# Reshaping a minibinder for a Panacea domain protein

A tryptophan sits in one of the target's helices, its broad aromatic ring offering a binder somewhere to rest. The target is an antitoxin SocA-like Panacea domain-containing protein, and the design facing it is a 77-residue minibinder. Every structure and effect on binding here is a model's presumably reasonable guess, and none has been measured.

Target sequence: MINAVKTYSVFEVADWFLNKEAMQPKKLQKLVYYVQAWGNALLDTTIINNTNFEAWASGPISPEMRDKYFEYGSNDIELNDNLIIIENKKVSNLLNSVWVTYGDKDYIELEALSKSEYPWKQARGMLKEGERSSNVILNEDMKEFYTSIYMEG

Starting binder: PPPPPDDDDDDDDDDDDDELEEYFEKVMKELKPLLKKRGIDSEIFRHILRYGFKRERRQRNFSSPEEKAKELKARIR

That tryptophan is the target's Trp38, which the binder meets with its second helix. All substitutions are in the binder, and each variant is built from and compared with the parent, the best design so far.

## p.Ile44Met and p.Gly52Ile

Do p.Ile44Met and p.Gly52Ile bring about stronger binding than the starting design's? Yes, predicted binding is far stronger, and this variant becomes the parent.

Both sit in the binder's second helix. Gly52 only grazes the target's Thr101, whereas isoleucine reaches target Tyr102 and Lys105, plausibly filling empty space. Met44 keeps target Asn93 and trades Lys90 for the more hydrophobic Leu94. Either substitution could drive the gain.

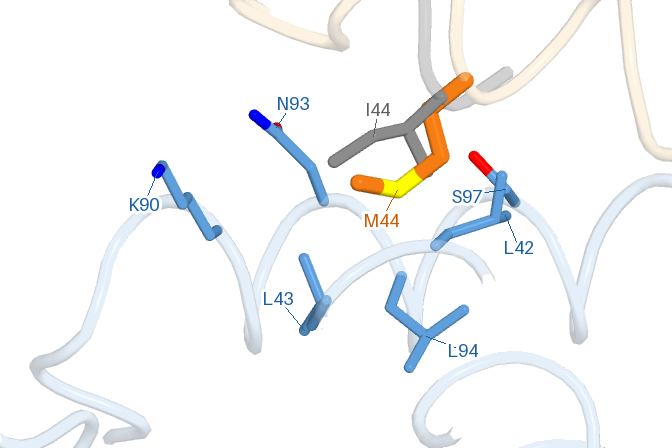
p.Ile44Met near target Lys90, Asn93 and Leu94, with the old side chain gray, the new one orange and target residues blue. Dashes in these pictures mark polar contacts in a single prediction; the text follows the consensus of the predictions, so the two can differ.

## p.Asp41Gln and p.Met44Tyr

Are p.Asp41Gln and p.Met44Tyr expected to increase affinity? No, little change is expected, and the parent stays.

Gln41, in the loop before the second helix, adds a backbone hydrogen bond to target Asn93. The larger Tyr44 extends to target Leu42, Leu43 and Lys90. There seems to be room for a ring, but the extra contact brings no evident benefit.

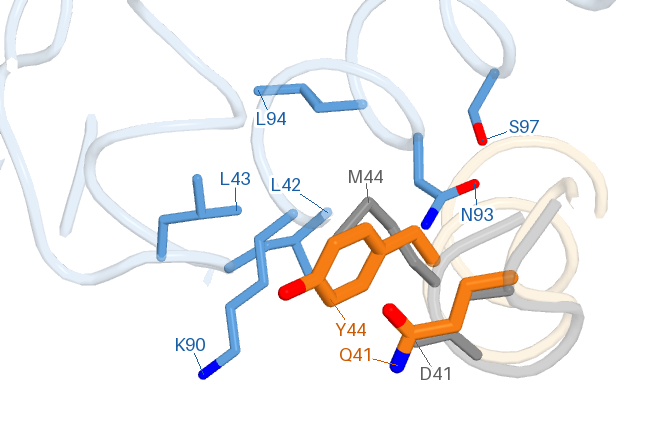
p.Met44Tyr and p.Asp41Gln near target Leu42, Leu43, Lys90, Asn93 and Leu94.

## p.Phe45Pro and p.Arg75Leu

If p.Phe45Pro and p.Arg75Leu were the only differences from the parent, would binding remain the same? No, it is predicted to fall sharply.

Phe45 covers target Ser97, Val100 and Thr101, while proline retains only Ser97 and, lacking an amide hydrogen, may disturb the helix. In the binder's third helix, Leu75 gives up arginine's salt bridge to target Glu21. Neither is kept.

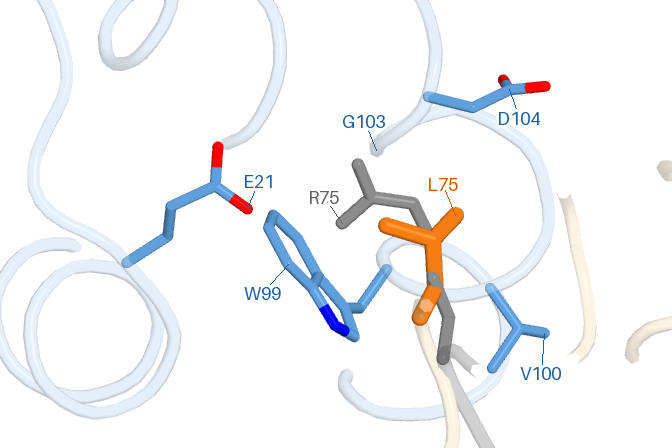
p.Arg75Leu near target Glu21, Trp99, Val100 and Asp104.

## p.Ile52Met and p.Leu72Ile

Do p.Ile52Met and p.Leu72Ile strengthen binding? No, modelled binding weakens.

Met52 preserves the contacts with target Tyr102 and Lys105 and adds Leu113. However, Leu72 rests against target Val100, and isoleucine, which branches closer to the backbone, hardly reaches it. That looser fit may outweigh the added contact.

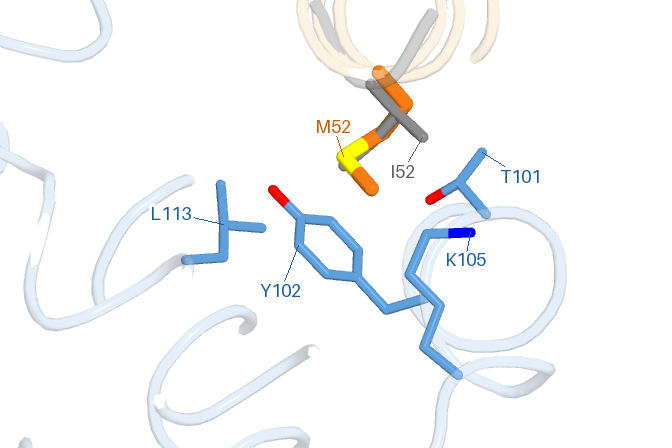
p.Ile52Met near target Tyr102, Lys105 and Leu113.

## p.Ile48Met and p.Glu56His

Should p.Ile48Met and p.Glu56His raise affinity? No, a decrease is expected.

Ile48 nestles among target Trp38, Leu42, Thr101 and Tyr102. Flexible methionine exchanges Leu42 for Ser97 and Val98, perhaps fitting less snugly. Farther along the helix, His56 loses glutamate's salt bridge to target Lys105, another possible cost.

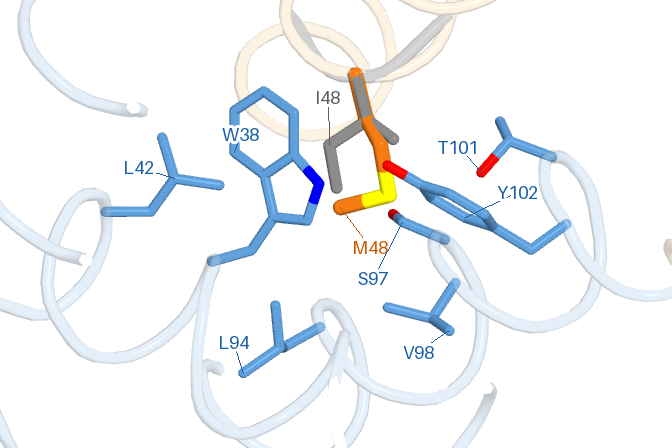
p.Ile48Met near target Trp38, Leu42, Ser97, Val98 and Tyr102.

## p.Pro4Tyr, p.Asp41Trp, p.Phe45Tyr and p.Leu49Met

With only these four substitutions, would binding stay the same? No, a large drop is predicted.

Trp41 loses aspartate's contact with target Asn93. Tyr45 no longer touches target Thr101, and its hydroxyl may be awkward beside the nonpolar Val100. Met49 still meets Thr101, and binder position 4 has no steady contact either way.

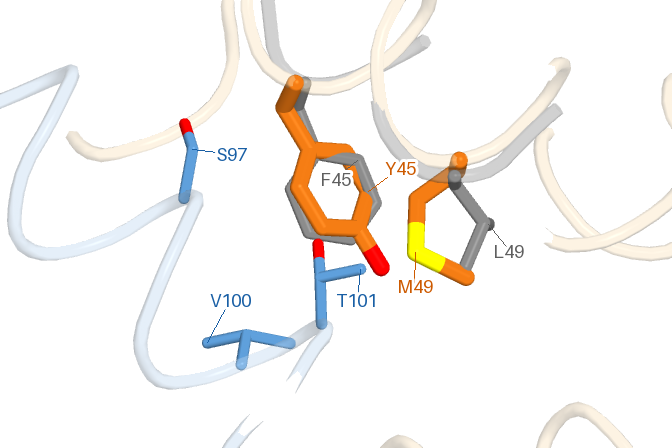
p.Phe45Tyr and p.Leu49Met near target Ser97, Val100 and Thr101.

## p.Tyr51His and p.Ile76Val

Do p.Tyr51His and p.Ile76Val tighten binding? No, computed binding is much weaker.

Like tyrosine, His51 lies against target Trp38 and Ile149 and hydrogen-bonds to Glu117, and it adds Phe145. Val76 still touches target Val100. The contacts do not explain the loss, though both smaller side chains may bury less nonpolar surface.

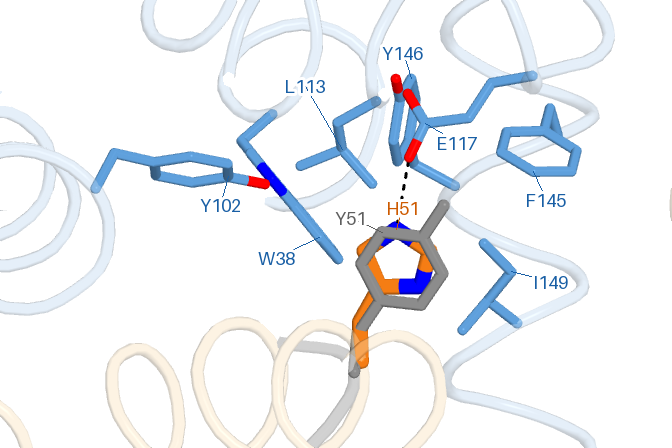
p.Tyr51His near target Trp38, Glu117, Phe145 and Ile149.

## p.Ile40Gln, p.His47Met, p.Ile48Trp and p.Ile76Met

Is this set expected to increase affinity? No, a steep decrease is expected, and the model cannot place the binder reliably.

In the parent, Ile40 touches target Asn96, His47 meets target Leu42 and Tyr150, and Ile76 meets target Val100. Tryptophan may be too bulky for Ile48's niche beside target Trp38, but there is no trustworthy structure to check.

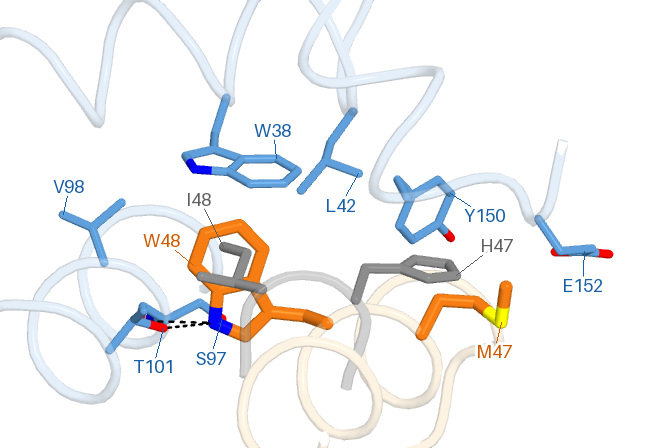
p.Ile48Trp and p.His47Met near target Trp38, Leu42, Thr101 and Tyr150.

## p.Pro4Ile, p.Pro5Ile, p.Ile40Ser and p.Arg75Leu

If only these positions changed, would binding remain the same? Yes, it is predicted to stay about level, so the parent stands.

Ser40 lets go of target Asn96, and neither new isoleucine engages the target steadily. Leu75 loses the bridge to target Glu21 but still lies along Trp99, Val100, Gly103 and Asp104. The bridge therefore looks dispensable, which points to proline as the likelier problem in the earlier p.Phe45Pro variant.

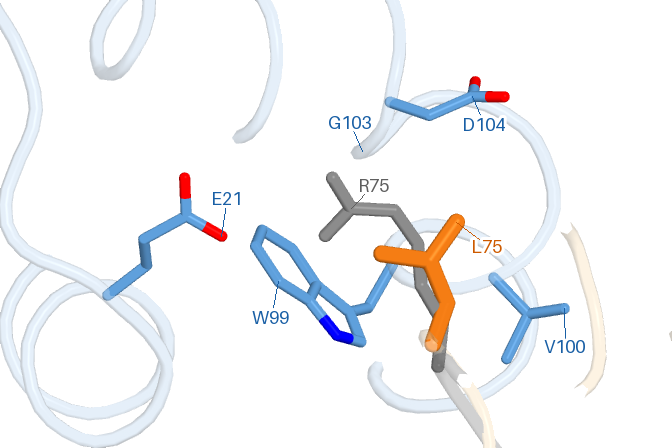
p.Arg75Leu beside target Glu21, Trp99, Gly103 and Asp104.

## p.Asp11Gly, p.Met44Ile, p.Lys73Met and p.Arg75Lys

Does this combination bind more strongly than the parent? No, predicted binding weakens.

Binder positions 11 and 73 make no steady target contact. Lys75 pairs with target Asp104 in place of Glu21. Ile44 restores the starting residue and touches target Lys90 as well as Asn93 and Leu94. The result hints that methionine suits position 44 better, though the contacts offer no clear reason.

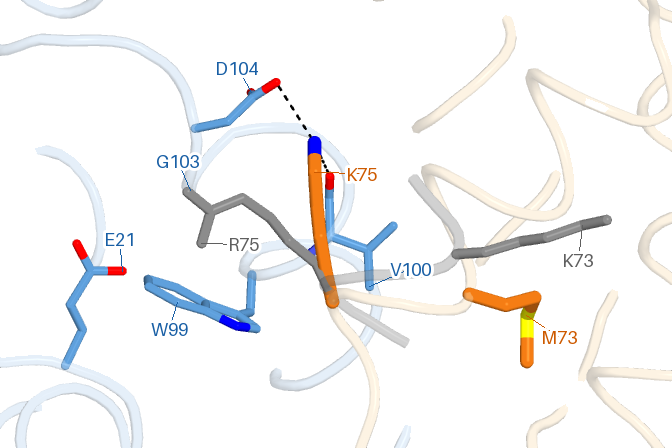
p.Arg75Lys and p.Lys73Met with target Glu21, Trp99, Val100 and Asp104.

## p.Asp6Leu, p.Arg55Ile, p.Arg75Lys and p.Ile76Glu

Are these substitutions expected to improve affinity? No, a decline is expected.

Ile55 retains target Leu113 but cannot make arginine's hydrogen bond to Ser116. Glu76 abandons target Val100, a poor partner for a charged group. Both are plausible costs, while Lys75 keeps the bridge to target Glu21 and Leu6 loses only a glancing contact.

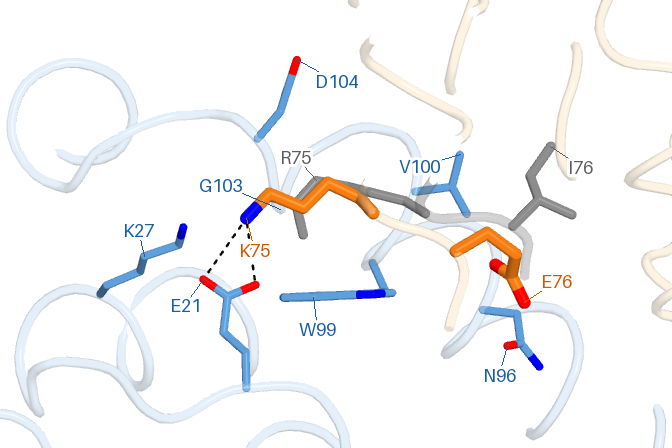
p.Arg75Lys and p.Ile76Glu near target Glu21, Trp99 and Val100.

## p.His47Lys, p.Ile48Val, p.Tyr51Ile and p.Arg75Glu

Would binding be unchanged with just these differences? No, it is predicted to fall greatly, with no dependable binding arrangement.

Val48 and Ile51 shrink the side chains that cover target Trp38, and Lys47 replaces the ring against target Tyr150. Glu75 would also bring negative charge toward target Glu21 and Asp104. Any of these could contribute.

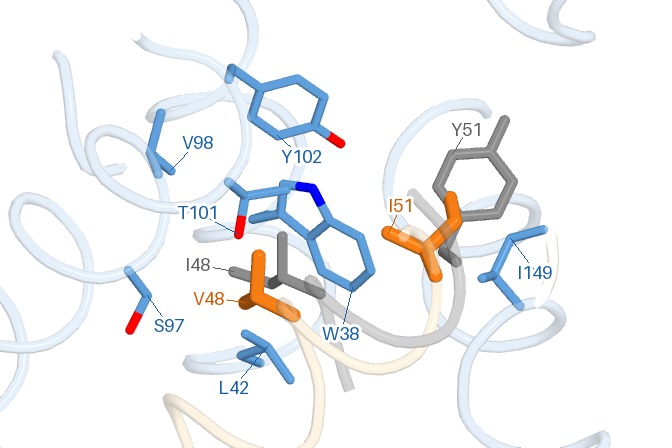
p.Ile48Val and p.Tyr51Ile near target Trp38, Leu42, Tyr102 and Ile149.

## p.Ile48Val, p.Tyr51Phe, p.Ile52Lys and p.Arg75Gln

Does this group produce stronger binding? No, modelled binding is far weaker, and the binder's placement is uncertain.

Phe51 lacks the hydroxyl for bonding to target Glu117, Val48 offers less bulk, and Lys52 would put positive charge near target Lys105. Gln75 cannot form a salt bridge, though Leu75 suggests that alone is tolerable.

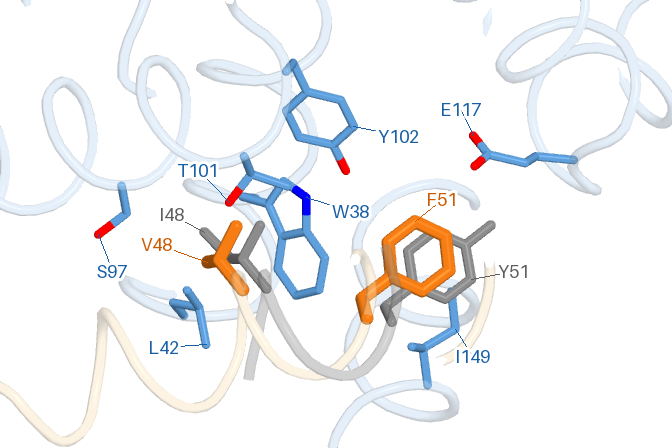
p.Ile48Val and p.Tyr51Phe near target Trp38, Tyr102, Glu117 and Ile149.

## p.Leu49Ile, p.Arg50Met, p.Glu56Gln and p.Lys68Ser

Should these changes increase affinity? No, a large decrease is expected.

Ile49 still touches target Thr101, while Met50 and Ser68 shed only faint contacts. Neutral Gln56 loses the salt bridge to target Lys105, and binder Ile52 parts from that lysine too. Losing the charge pair may matter, although it is not tested alone.

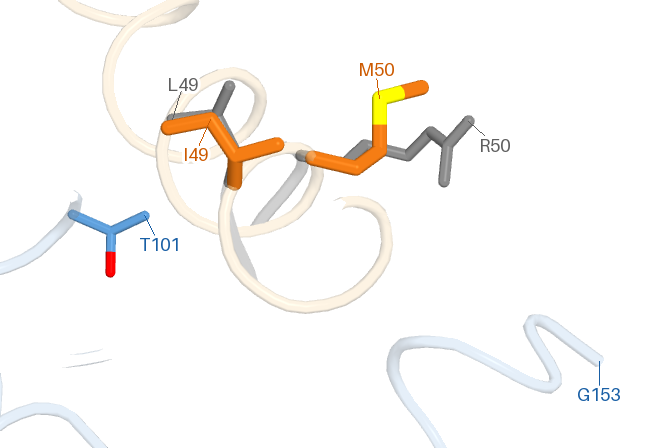
p.Leu49Ile and p.Arg50Met near target Thr101 and Gly153.

## p.Pro4Ser, p.Asp15Glu, p.Asp41Glu and p.Arg75Lys

If these were the only differences, would binding hold steady? Yes, the prediction roughly matches the parent, which is retained.

Binder positions 4 and 15 have no steady target contact, and Glu41 just brushes target Asn93. Lys75 preserves the bridge to target Glu21 and the packing around Trp99, so it appears a fair substitute for arginine.

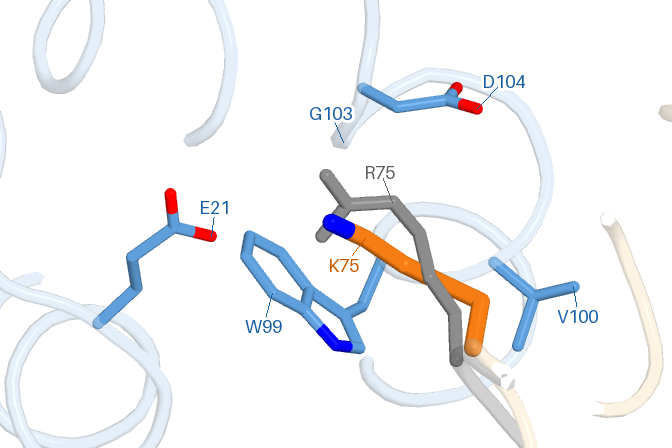
p.Arg75Lys near target Glu21, Trp99, Val100 and Asp104.

## p.Glu56Val, p.Gln59Asp, p.Arg75Lys and p.Ile76Glu

Do these four substitutions strengthen binding? No, it is predicted to weaken greatly.

Val56 cannot pair with the charge of target Lys105, and Glu76 again leaves target Val100. Asp59 makes no steady contact, and Lys75 keeps its bridge to target Glu21. Positions 56 and 76 are thus the likelier causes.

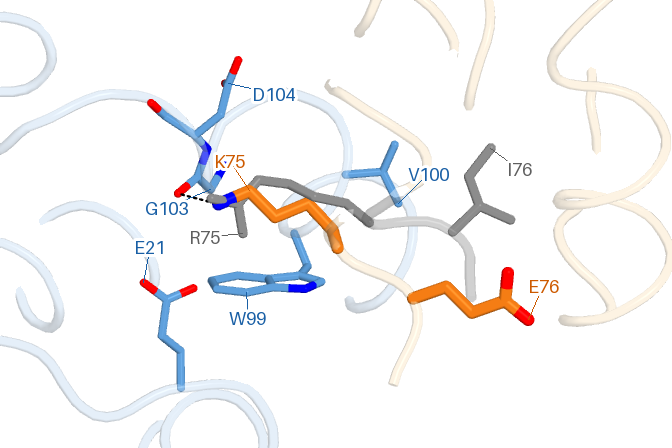
p.Arg75Lys and p.Ile76Glu beside target Glu21, Val100 and Asp104.

## p.Pro4Phe, p.His47Thr, p.Ile48His and p.Arg50Tyr

Is higher affinity expected from this set? No, much lower affinity is expected, and no convincing complex emerges.

His48 would place a polar ring in the largely hydrophobic niche by target Trp38 and Leu42, and Thr47 may be too short to reach target Tyr150. Binder positions 4 and 50 contribute little contact in the parent, making them less likely explanations.

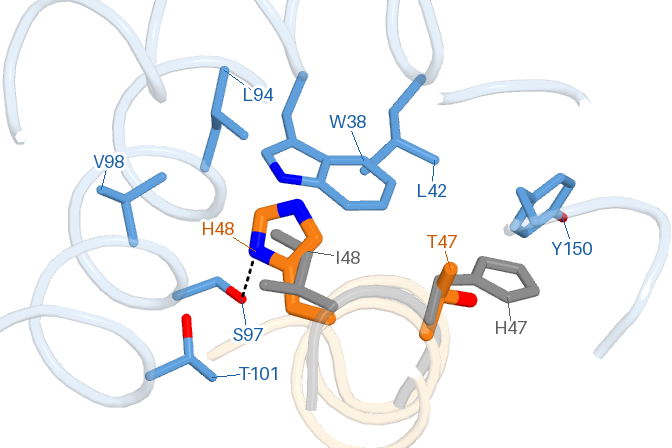
p.Ile48His and p.His47Thr near target Trp38, Leu42 and Tyr150.

## p.Asp41Glu, p.Phe45Leu, p.Glu71Arg and p.Arg75Lys

With these as the only differences, would binding remain the same? No, it is predicted to increase, and all four are carried forward.

Glu71 sits near the like charge of target Asp104, and arginine turns that repulsion into a salt bridge. Leu45 keeps target Ser97 and Val100, adding a backbone hydrogen bond to Ser97. It releases target Thr101, which binder Ile52 picks up while leaving Lys105. Glu41 gains a backbone hydrogen bond to target Asn93, and Lys75 keeps target Glu21.

Since p.Asp41Glu and p.Arg75Lys appeared earlier without benefit, p.Glu71Arg and p.Phe45Leu are the likelier contributors, though neither is isolated.

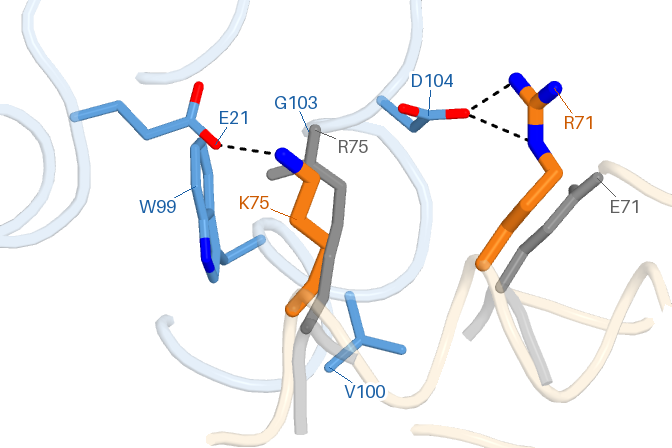
p.Arg75Lys and p.Glu71Arg near target Glu21, Trp99 and Asp104.

## The resulting design

That last variant is the best overall, with a confidently modelled interface and far stronger predicted binding than the start. It carries p.Asp41Glu, p.Ile44Met, p.Phe45Leu, p.Gly52Ile, p.Glu71Arg and p.Arg75Lys.

Final binder: PPPPPDDDDDDDDDDDDDELEEYFEKVMKELKPLLKKRGIESEMLRHILRYIFKRERRQRNFSSPEEKAKRLKAKIR

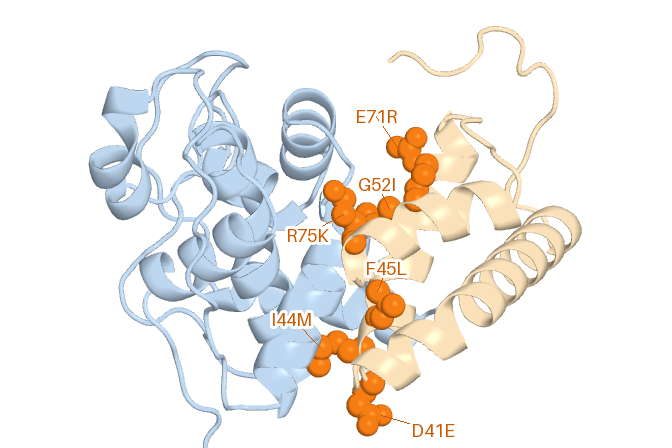
The final complex, with the target pale blue, the binder pale orange and side chains that differ from the start as orange spheres.

## What this target wants

The predictions favor a largely hydrophobic face on the binder's second helix, with Ile48 and Tyr51 against target Trp38 and His47 beside target Tyr150. They also favor methionine or tyrosine at binder position 44, leucine or phenylalanine at 45, and isoleucine at 52 to reach target Tyr102. From the third helix, binder Leu72 and Ile76 cover target Val100.

Around that core, the model favors complementary charges: binder Glu56 for target Lys105, and binder Arg71 for target Asp104. Binder position 75 accepts arginine, lysine or leucine, all of which can lie along target Trp99.

Because substitutions came in groups, the cautions are inferences. The predictions argue against replacing binder Ile48 or Tyr51, putting proline at 45, removing the negative charge at 56, or introducing one at 76.